The target was a double-stranded DNA-binding protein from Thermoprotei.

Target sequence: MSDEELLKRRMMIELQRKLLAKAARKQAQPPDYTRIFARNLTEDGREMFRRAESQYPVVASKVAEALGRLYAQGRLRGRLDAETIYGIFYELGYPIRIETRVVYKKRGEVKTISELIKES

Starting nanobody, numbered sequentially along its chain: QVQLQESGGGLVQAGGSLRLSCAASGSIDVLGVMGWYRQAPGKEREFVAAISWLGKTNYADSVKGRFTISRDNAKNTVYLQMNSLKPEDTAVYYCAVKGLTVDSRTYWGQGTQVTVSS

Folding the sequences together gives this model.
């Protein structure tokens, strides 16, 4: 085997080793919990969350990550709507401000839990 | 599919105490709200207490200061500590739970009888 062929073979082995190491690092990366959360919002839920991000960016980031982890664990299935997003932020002490022309009767989400059970 | 198992009801003298429990099984989904309703003979079902998955509580005025709701998220169990019981508290007590997502529905227990004698 020529010296050139030995060098080429060594380079190919080294490249394979680098690709395997890169794949291992990619597999070891934590899930993108914020992206997992974002894909599980209804249309009105996404709009409500965008308002939360504008008003409370640090809190909203933590909420997205926490809920994304619950989805990844299989602890949540289905989508989150505007009412639920609003209620989560309200209970955390970060009420999402809504435009004045829109009357939102469910601002007291904790106070309306009993009404939620009645409606179903 | 969520199944509810209520326990802790019974007969007690006025001024006494009872502790109700309700264990939810059949789903590992986060239960957004767990709570209690009651229905006395000839009356409409009425709200008693509820607790969110974040620990926020809400009580009917008629039970504030006497009843305490709590939950154990690891066991998916909600508790109602009922103190200073009155004959007016006599009712069938129903557990109710609902998940966070739009697909979730409200699940109801079969009820447990609480009877408070004078």

All structures and binding outcomes described here were computed, and none was measured in an experiment.

## Candidate 1: CDR1 and CDR3

With the binder changes D29E and A96I, predicted affinity increased. The contacts did not explain why. Asp29 had formed a salt bridge with the target's Arg77 and rested against its Arg75, whereas the longer Glu29 only grazed Arg75. Ala96 had touched the target's Ile117, but Ile96 found no consistent partner. Elsewhere, the binder's Leu100 and Asp103 gained contact with the target's Thr84 and Gly78, respectively. Both changes were carried forward as the parent sequence.

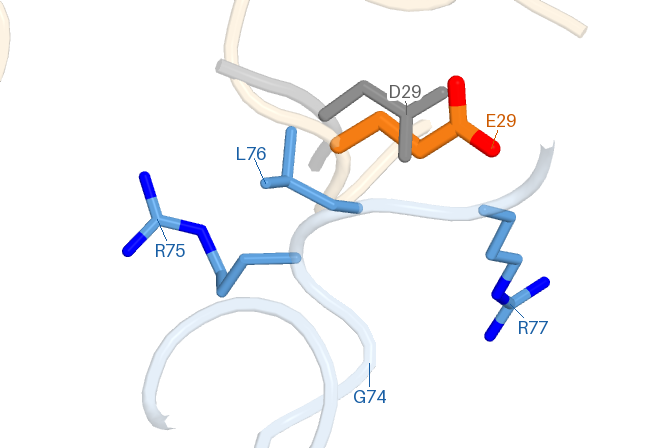
D29E beside target residues Gly74 to Arg77, with the old side chain in gray, the new one in orange and the target in blue. Throughout, dashed lines are the polar contacts of just the one model drawn; some don't hold up in repeat predictions, and the text doesn't count them.

## Candidate 2: CDR1 and CDR2

The candidate carrying I28D and K56N outperformed the parent sequence in silico. Asp28 gave up the isoleucine's contact with the target's Gly74 but kept its backbone hydrogen bond to Arg75, placing a negative charge near an arginine-rich loop. Lys56 had lain against the target's Glu91; the shorter, neutral Asn56 also reached Thr112 and hydrogen-bonded to Ser114. The binder's Glu29 now formed a salt bridge and a hydrogen bond with the target's Arg77. Either change could have been responsible, and both entered the parent sequence.

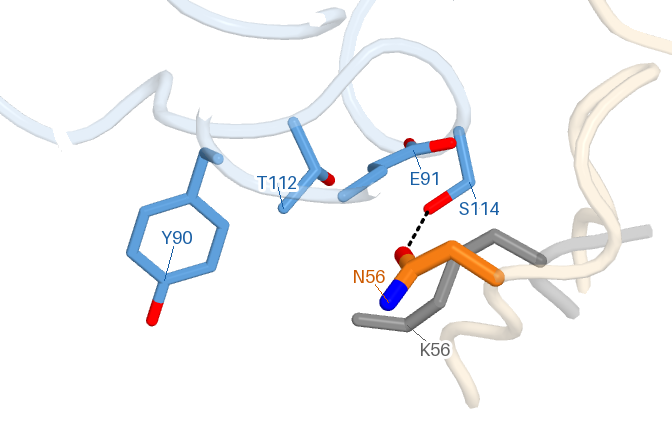
K56N among the target's Tyr90, Glu91, Thr112 and Ser114.

## Candidate 3: CDR1 and CDR2

G32L with N56W made the modelled interaction far weaker. The complex could not be placed reliably, so the new contacts were unknown. Gly32 had sat at the edge of the target's Ile113, and Asn56 had bonded to its Ser114. Both replacements added bulk, which suggested crowding. The parent sequence was kept.

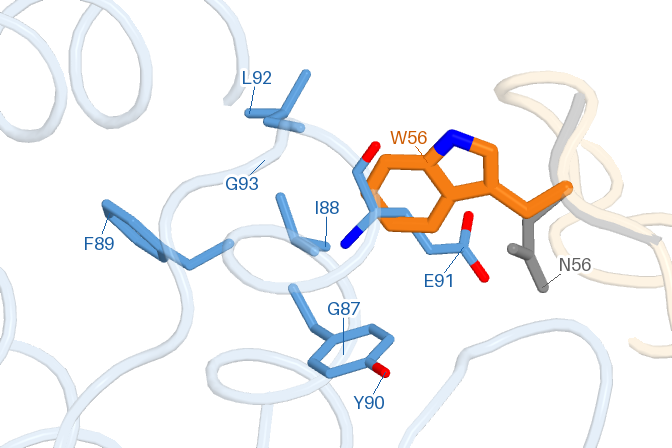
N56W laid onto the earlier design's pose, near target residues Gly87 to Gly93.

## Candidate 4: CDR1

Predicted affinity was lower with D28I and V33G, and neither was retained. Ile28 kept the backbone bond to the target's Arg75 and added contact with Gly74 and Arg75. Val33, however, had fitted against the target's Ile113, Ser114 and Ile117, while glycine, lacking a side chain, merely brushed Ile117. The binder's Glu29 also lost contacts with the arginine-rich loop. Lost hydrophobic packing and the removed charge were both plausible causes.

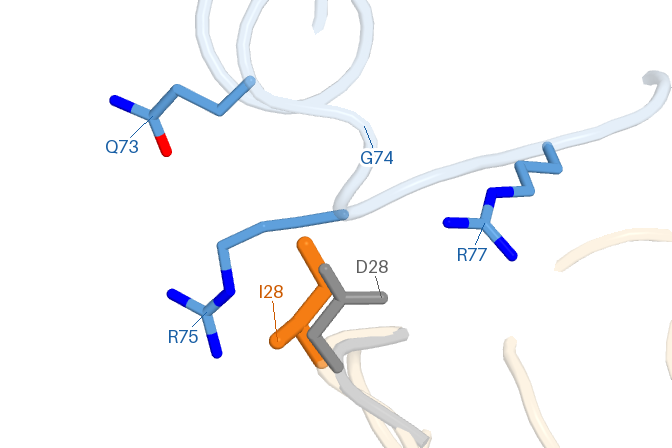
D28I beside the target's Gln73, Gly74, Arg75 and Arg77.

## Candidate 5: CDR1

Pairing D28I with V33R decreased predicted affinity sharply, leaving the parent sequence in place. Ile28 again held the backbone bond to the target's Arg75, but Arg33 replaced none of valine's contacts, the binder shifted, and Glu29 loosened. This candidate differed from the previous one only at position 33, so arginine was the more costly there, probably because a long, charged side chain suited the target's isoleucines poorly.

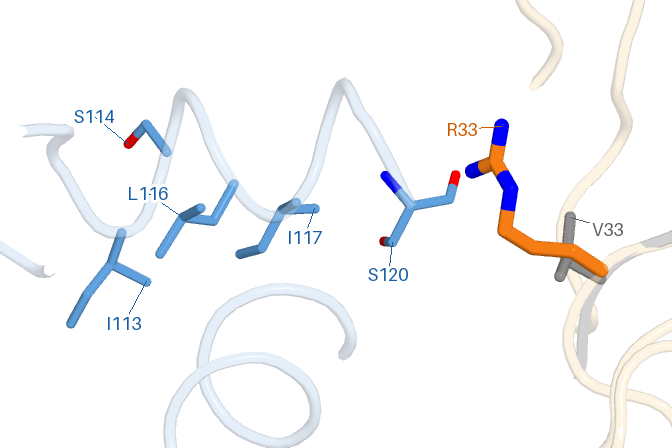
V33R near the target's Ile113, Ser114, Leu116 and Ile117.

## Candidate 6: CDR1 and CDR3

The combination of V30S and L100G underperformed badly in silico and was dropped. No dependable binding arrangement emerged. Val30 had nestled against the target's Leu70, Arg75 and Leu76, and Leu100 against its Leu76, Thr84 and Ile113. Serine and glycine probably stripped too much nonpolar surface from the region around Leu76.

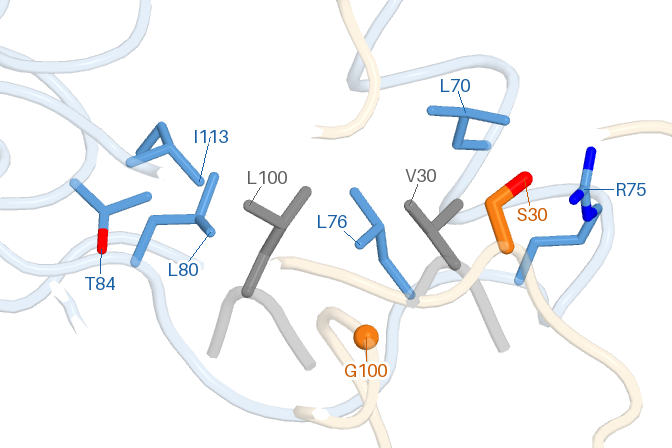
V30S and L100G laid onto the earlier design's pose, with the target's Leu70, Arg75, Leu76, Leu80, Thr84 and Ile113.

## Candidate 7: CDR2 and CDR3

For T57H with T101K, predicted affinity was much lower, and the parent sequence stood. The binder's placement became uncertain. Thr57 had been marginal, just reaching the target's Ser114, but Thr101 had lain along its Arg77, Gly78 and Arg79 and hydrogen-bonded to the Arg77 backbone. Lysine may have disturbed that close fit while bringing positive charge near the arginines.

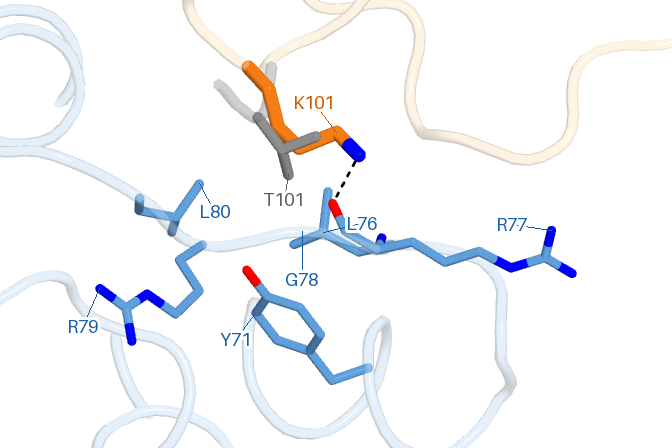
T101K beside the target's Tyr71 and residues Leu76 to Leu80.

## Candidate 8: CDR1 and CDR2

The modelled interaction got weaker with G35T and N58Y, so both were set aside. Gly35 had skimmed the target's Ile117, and Thr35 made no lasting contact. Asn58 had hydrogen-bonded to the target's Glu115 and Lys118; the larger Tyr58 bonded to Glu91 instead. The binder moved and its Glu29 lost contacts, suggesting that the new bond came at the expense of the wider fit.

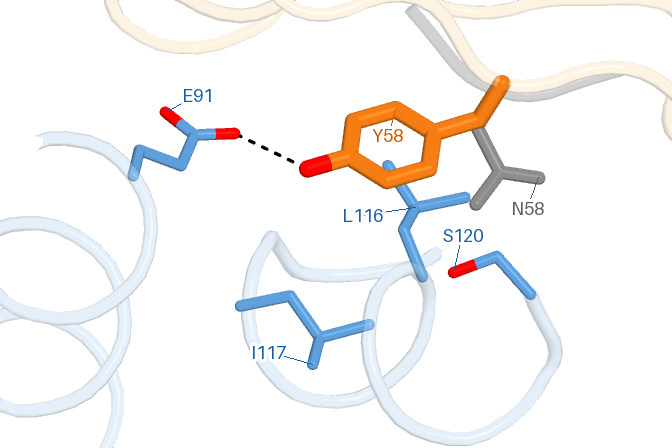
N58Y with the old binder laid onto the new pose, near the target's Glu91, Leu116, Ile117 and Ser120.

## Candidate 9: CDR1 and CDR2

G32A and L54P together brought a large decrease in predicted affinity and were discarded. Ala32, like glycine, hardly met the target's Ile113. Leu54 had rested on the target's Ile88, but Pro54 only grazed Glu91, and the binder's Glu29 lost contacts too. Proline's shorter reach and rigid backbone may have mattered, although alanine could also have altered the shape of CDR1.

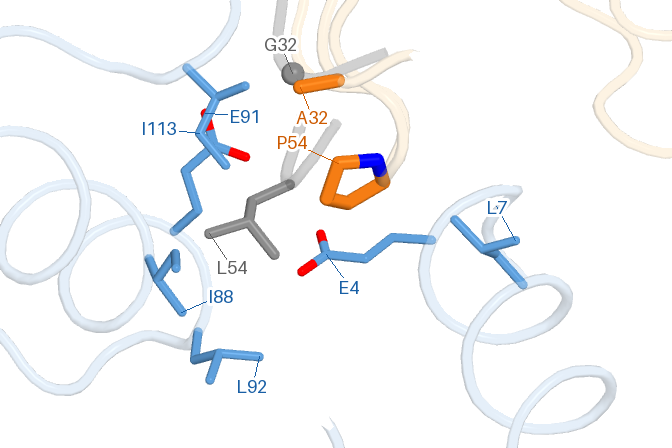
L54P and G32A, with the target's Ile88, Glu91, Leu92 and Ile113.

## Candidate 10: CDR2 and CDR3

With S52R and D103I, the binder fell far short of the parent sequence in silico and did not replace it. The complex was too uncertain to read. Ser52 had hydrogen-bonded to the target's Glu91 while tucked against Ile113 and Ser114; Asp103 had been peripheral to the target's Gly78 and Arg79. Arginine could complement Glu91 in charge, but was probably too large for serine's place.

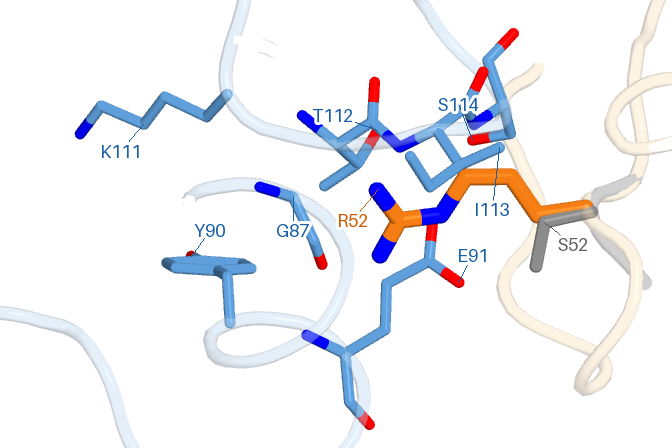
S52R laid onto the earlier design's pose, near the target's Glu91, Thr112, Ile113 and Ser114.

## Candidate 11: CDR1 and CDR2

Predicted affinity decreased steeply after V33T and L54F, and neither was adopted. Phe54 kept leucine's contact with the target's Ile88 and extended to Glu91 and Leu92. Thr33, though close to valine in shape, lost its hold on the target's Ile113, Ser114 and Ile117, and the binder's Glu29 loosened. A hydroxyl may have been unwelcome beside the isoleucines, but the phenylalanine's share of the loss was unknown.

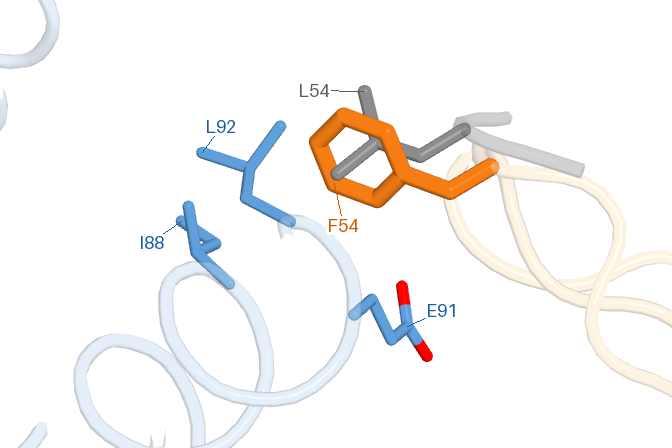
L54F against the target's Ile88, Glu91 and Leu92.

## Candidate 12: CDR1 and CDR2

V30P and N58K gave a much weaker modelled interaction, and the parent sequence remained. No trustworthy complex was obtained. Val30 had formed a backbone-to-backbone hydrogen bond with the target's Arg75, and proline, which lacks an amide hydrogen, may have disrupted it. Lysine also replaced the asparagine amide that had bonded to the target's Glu115 and Lys118.

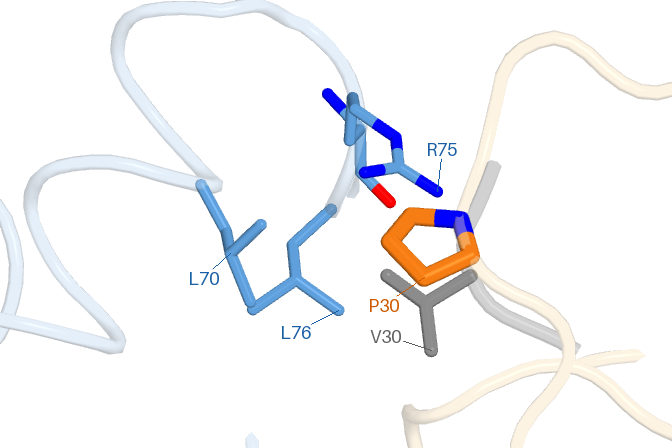
V30P laid onto the earlier design's pose, beside the target's Leu70, Arg75 and Leu76.

## Candidate 13: CDR1

The candidate with V30Q and G32F underperformed by a wide margin in silico and went no further. Gln30 kept the backbone pairing with the target's Arg75 and added a hydrogen bond to it, but lost valine's contact with Leu76. Phe32 lay against the target's Leu70 and Leu76, where glycine had only brushed Ile113. The binder's Glu29 lost contacts, so the added packing may have distorted CDR1.

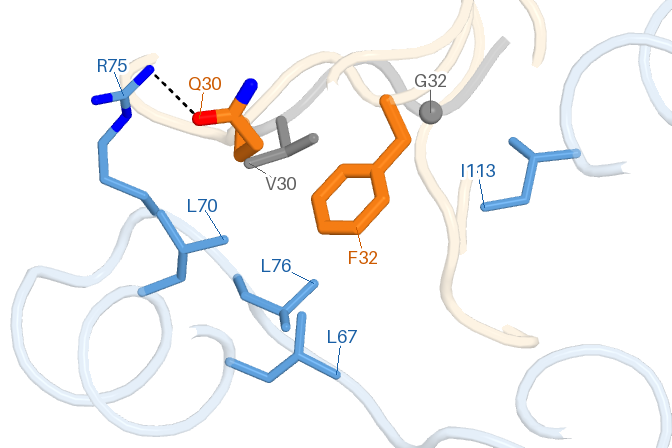
V30Q and G32F among the target's Leu67, Leu70, Arg75, Leu76 and Ile113.

## Candidate 14: CDR1 and CDR2

Predicted affinity was far lower for E29Q with L54A, and both were rejected. Glu29 had lain against the target's Arg75 and formed a salt bridge with Arg77; neutral Gln29 held neither. Ala54 lost leucine's contact with the target's Ile88, and the binder's Val33, Ala50 and Ser52 also shed contacts. Charge pairing and hydrophobic packing were removed together, so their costs could not be separated.

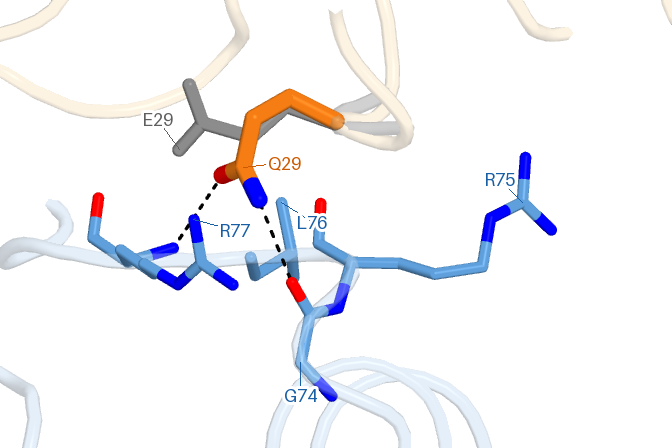
E29Q beside target residues Gly74 to Arg77.

## Candidate 15: CDR2 and CDR3

Introducing S52N and D103S weakened the modelled interaction greatly, so the parent sequence was unchanged. Asn52 preserved the hydrogen bond to the target's Glu91 but lost serine's fit against Ile113 and Ser114, and the binder's Ala50 lost contacts nearby. Ser103 remained peripheral, as aspartate had been. Position 52 seemed to need a small side chain, although this candidate, like the one with Arg52, also removed the charge at 103.

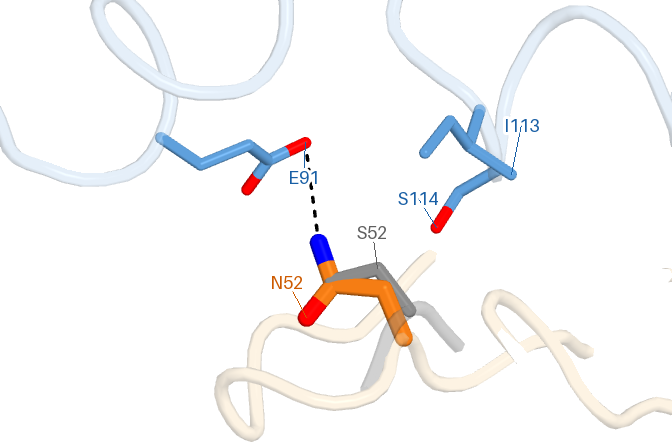
S52N with the target's Glu91, Ile113 and Ser114.

## Candidate 16: CDR2 and CDR3

L54N combined with T101N lowered predicted affinity markedly and was not kept. The binder had no well-defined placement. Leu54 had covered the target's Ile88, a poor partner for a polar amide. Thr101 had followed the target's loop from Arg77 to Arg79, and asparagine, like lysine earlier, may have lacked the compact, branched shape to do so.

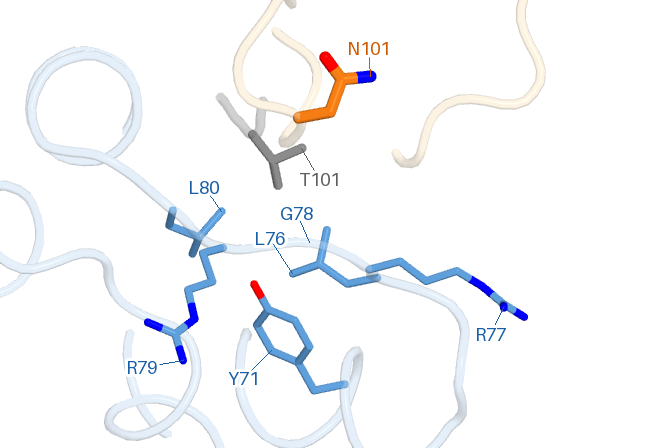
T101N beside the target's Tyr71 and residues Leu76 to Leu80.

## Candidate 17: CDR1 and CDR2

With V33Y and L54N, predicted affinity was much lower than for the parent sequence, which was retained. Tyr33 kept contact with the target's Ile113 and Ile117 and exchanged Ser114 for Leu116, while Asn54 left Ile88 for Glu91. The binder shifted: its Asp103 gained a salt bridge with the target's Arg79, but its Glu29 lost contacts. The ring may have fitted only by displacing the rest of the interface.

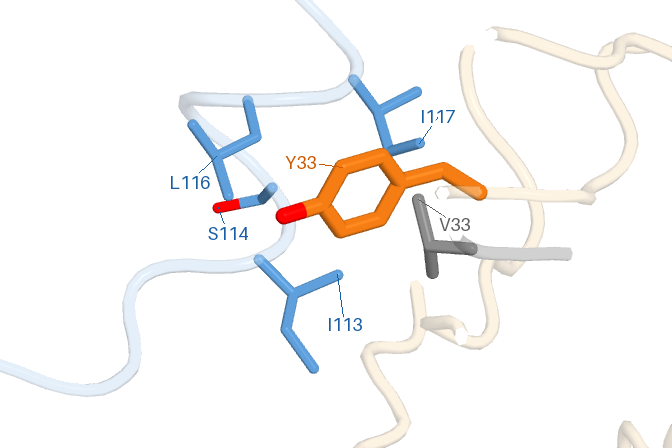
V33Y against the target's Ile113, Ser114, Leu116 and Ile117.

## Candidate 18: CDR1 and CDR2

The changes V33F and N56A underperformed in silico and were left out. Phe33 did not sustain valine's contacts with the target's Ile113, Ser114 and Ile117, suggesting that hydrophobicity alone was not enough. Ala56 still touched the target's Glu91 but lost asparagine's contact with Thr112 and hydrogen bond to Ser114. The binder's Glu29 and Ala50 also gave up contacts.

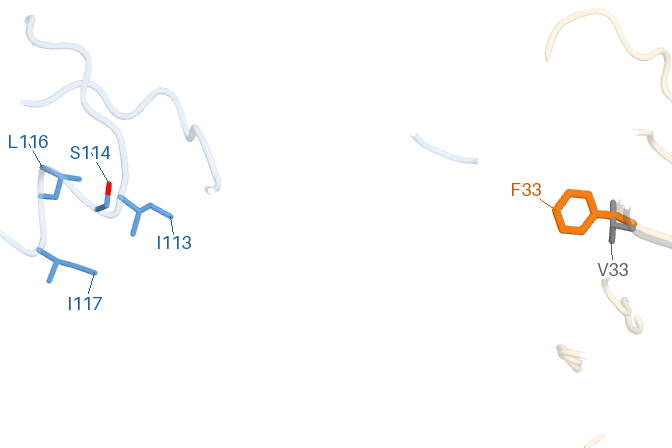
V33F near the target's Ile113, Ser114, Leu116 and Ile117.

## What the predictions favored

Candidate 2 was the best design, carrying I28D, D29E, K56N and A96I. Its predicted affinity was far higher than that of the starting nanobody, and its interface was modelled with confidence.

Final sequence: QVQLQESGGGLVQAGGSLRLSCAASGSDEVLGVMGWYRQAPGKEREFVAAISWLGNTNYADSVKGRFTISRDNAKNTVYLQMNSLKPEDTAVYYCIVKGLTVDSRTYWGQGTQVTVSS

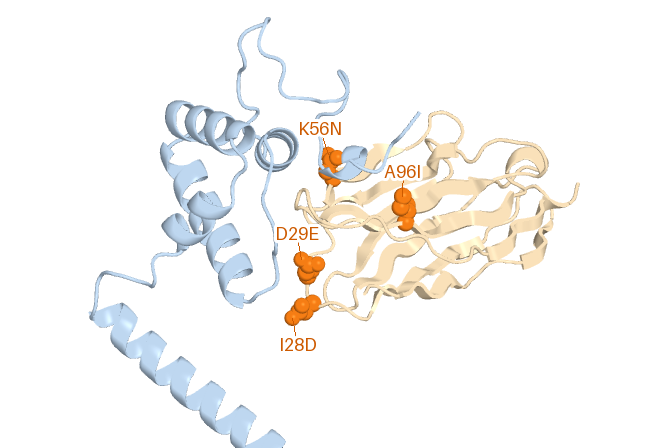
The final complex, with the target in pale blue, the binder in pale orange and the side chains that differ from the start as orange spheres.

Because changes came in pairs, preferences at single positions remained inferences. Along the target's loop from Arg75 to Arg79, the predictions favored an acidic CDR1, with Asp28 and Glu29, the latter paired with Arg77. The binder's Val30, Thr101 and Val102 secured this loop through hydrogen bonds to its backbone.

The target's nonpolar surfaces favored well-fitted hydrophobic side chains on the binder: Val30 and Leu100 around Leu76, Trp53 on Leu67 and Leu70, Leu54 on Ile88, and Val33 against Ile113 and Ile117. The binder's Ile96 also touched Ile117 in the final model. Facing the target's Glu91, Ser114, Glu115 and Lys118, the preference was for the compact, neutral hydrogen-bonding residues Ser52, Asn56 and Asn58.

The predictions argued against enlarging the binder's Gly32 or Ser52, replacing Val33 with anything smaller, bulkier or more polar, and giving up the side chains of Val30, Leu54, Leu100 or Thr101. They also disfavored winning a new local contact at the cost of the surrounding fit, a trade often accompanied by Glu29 loosening from the target's arginines.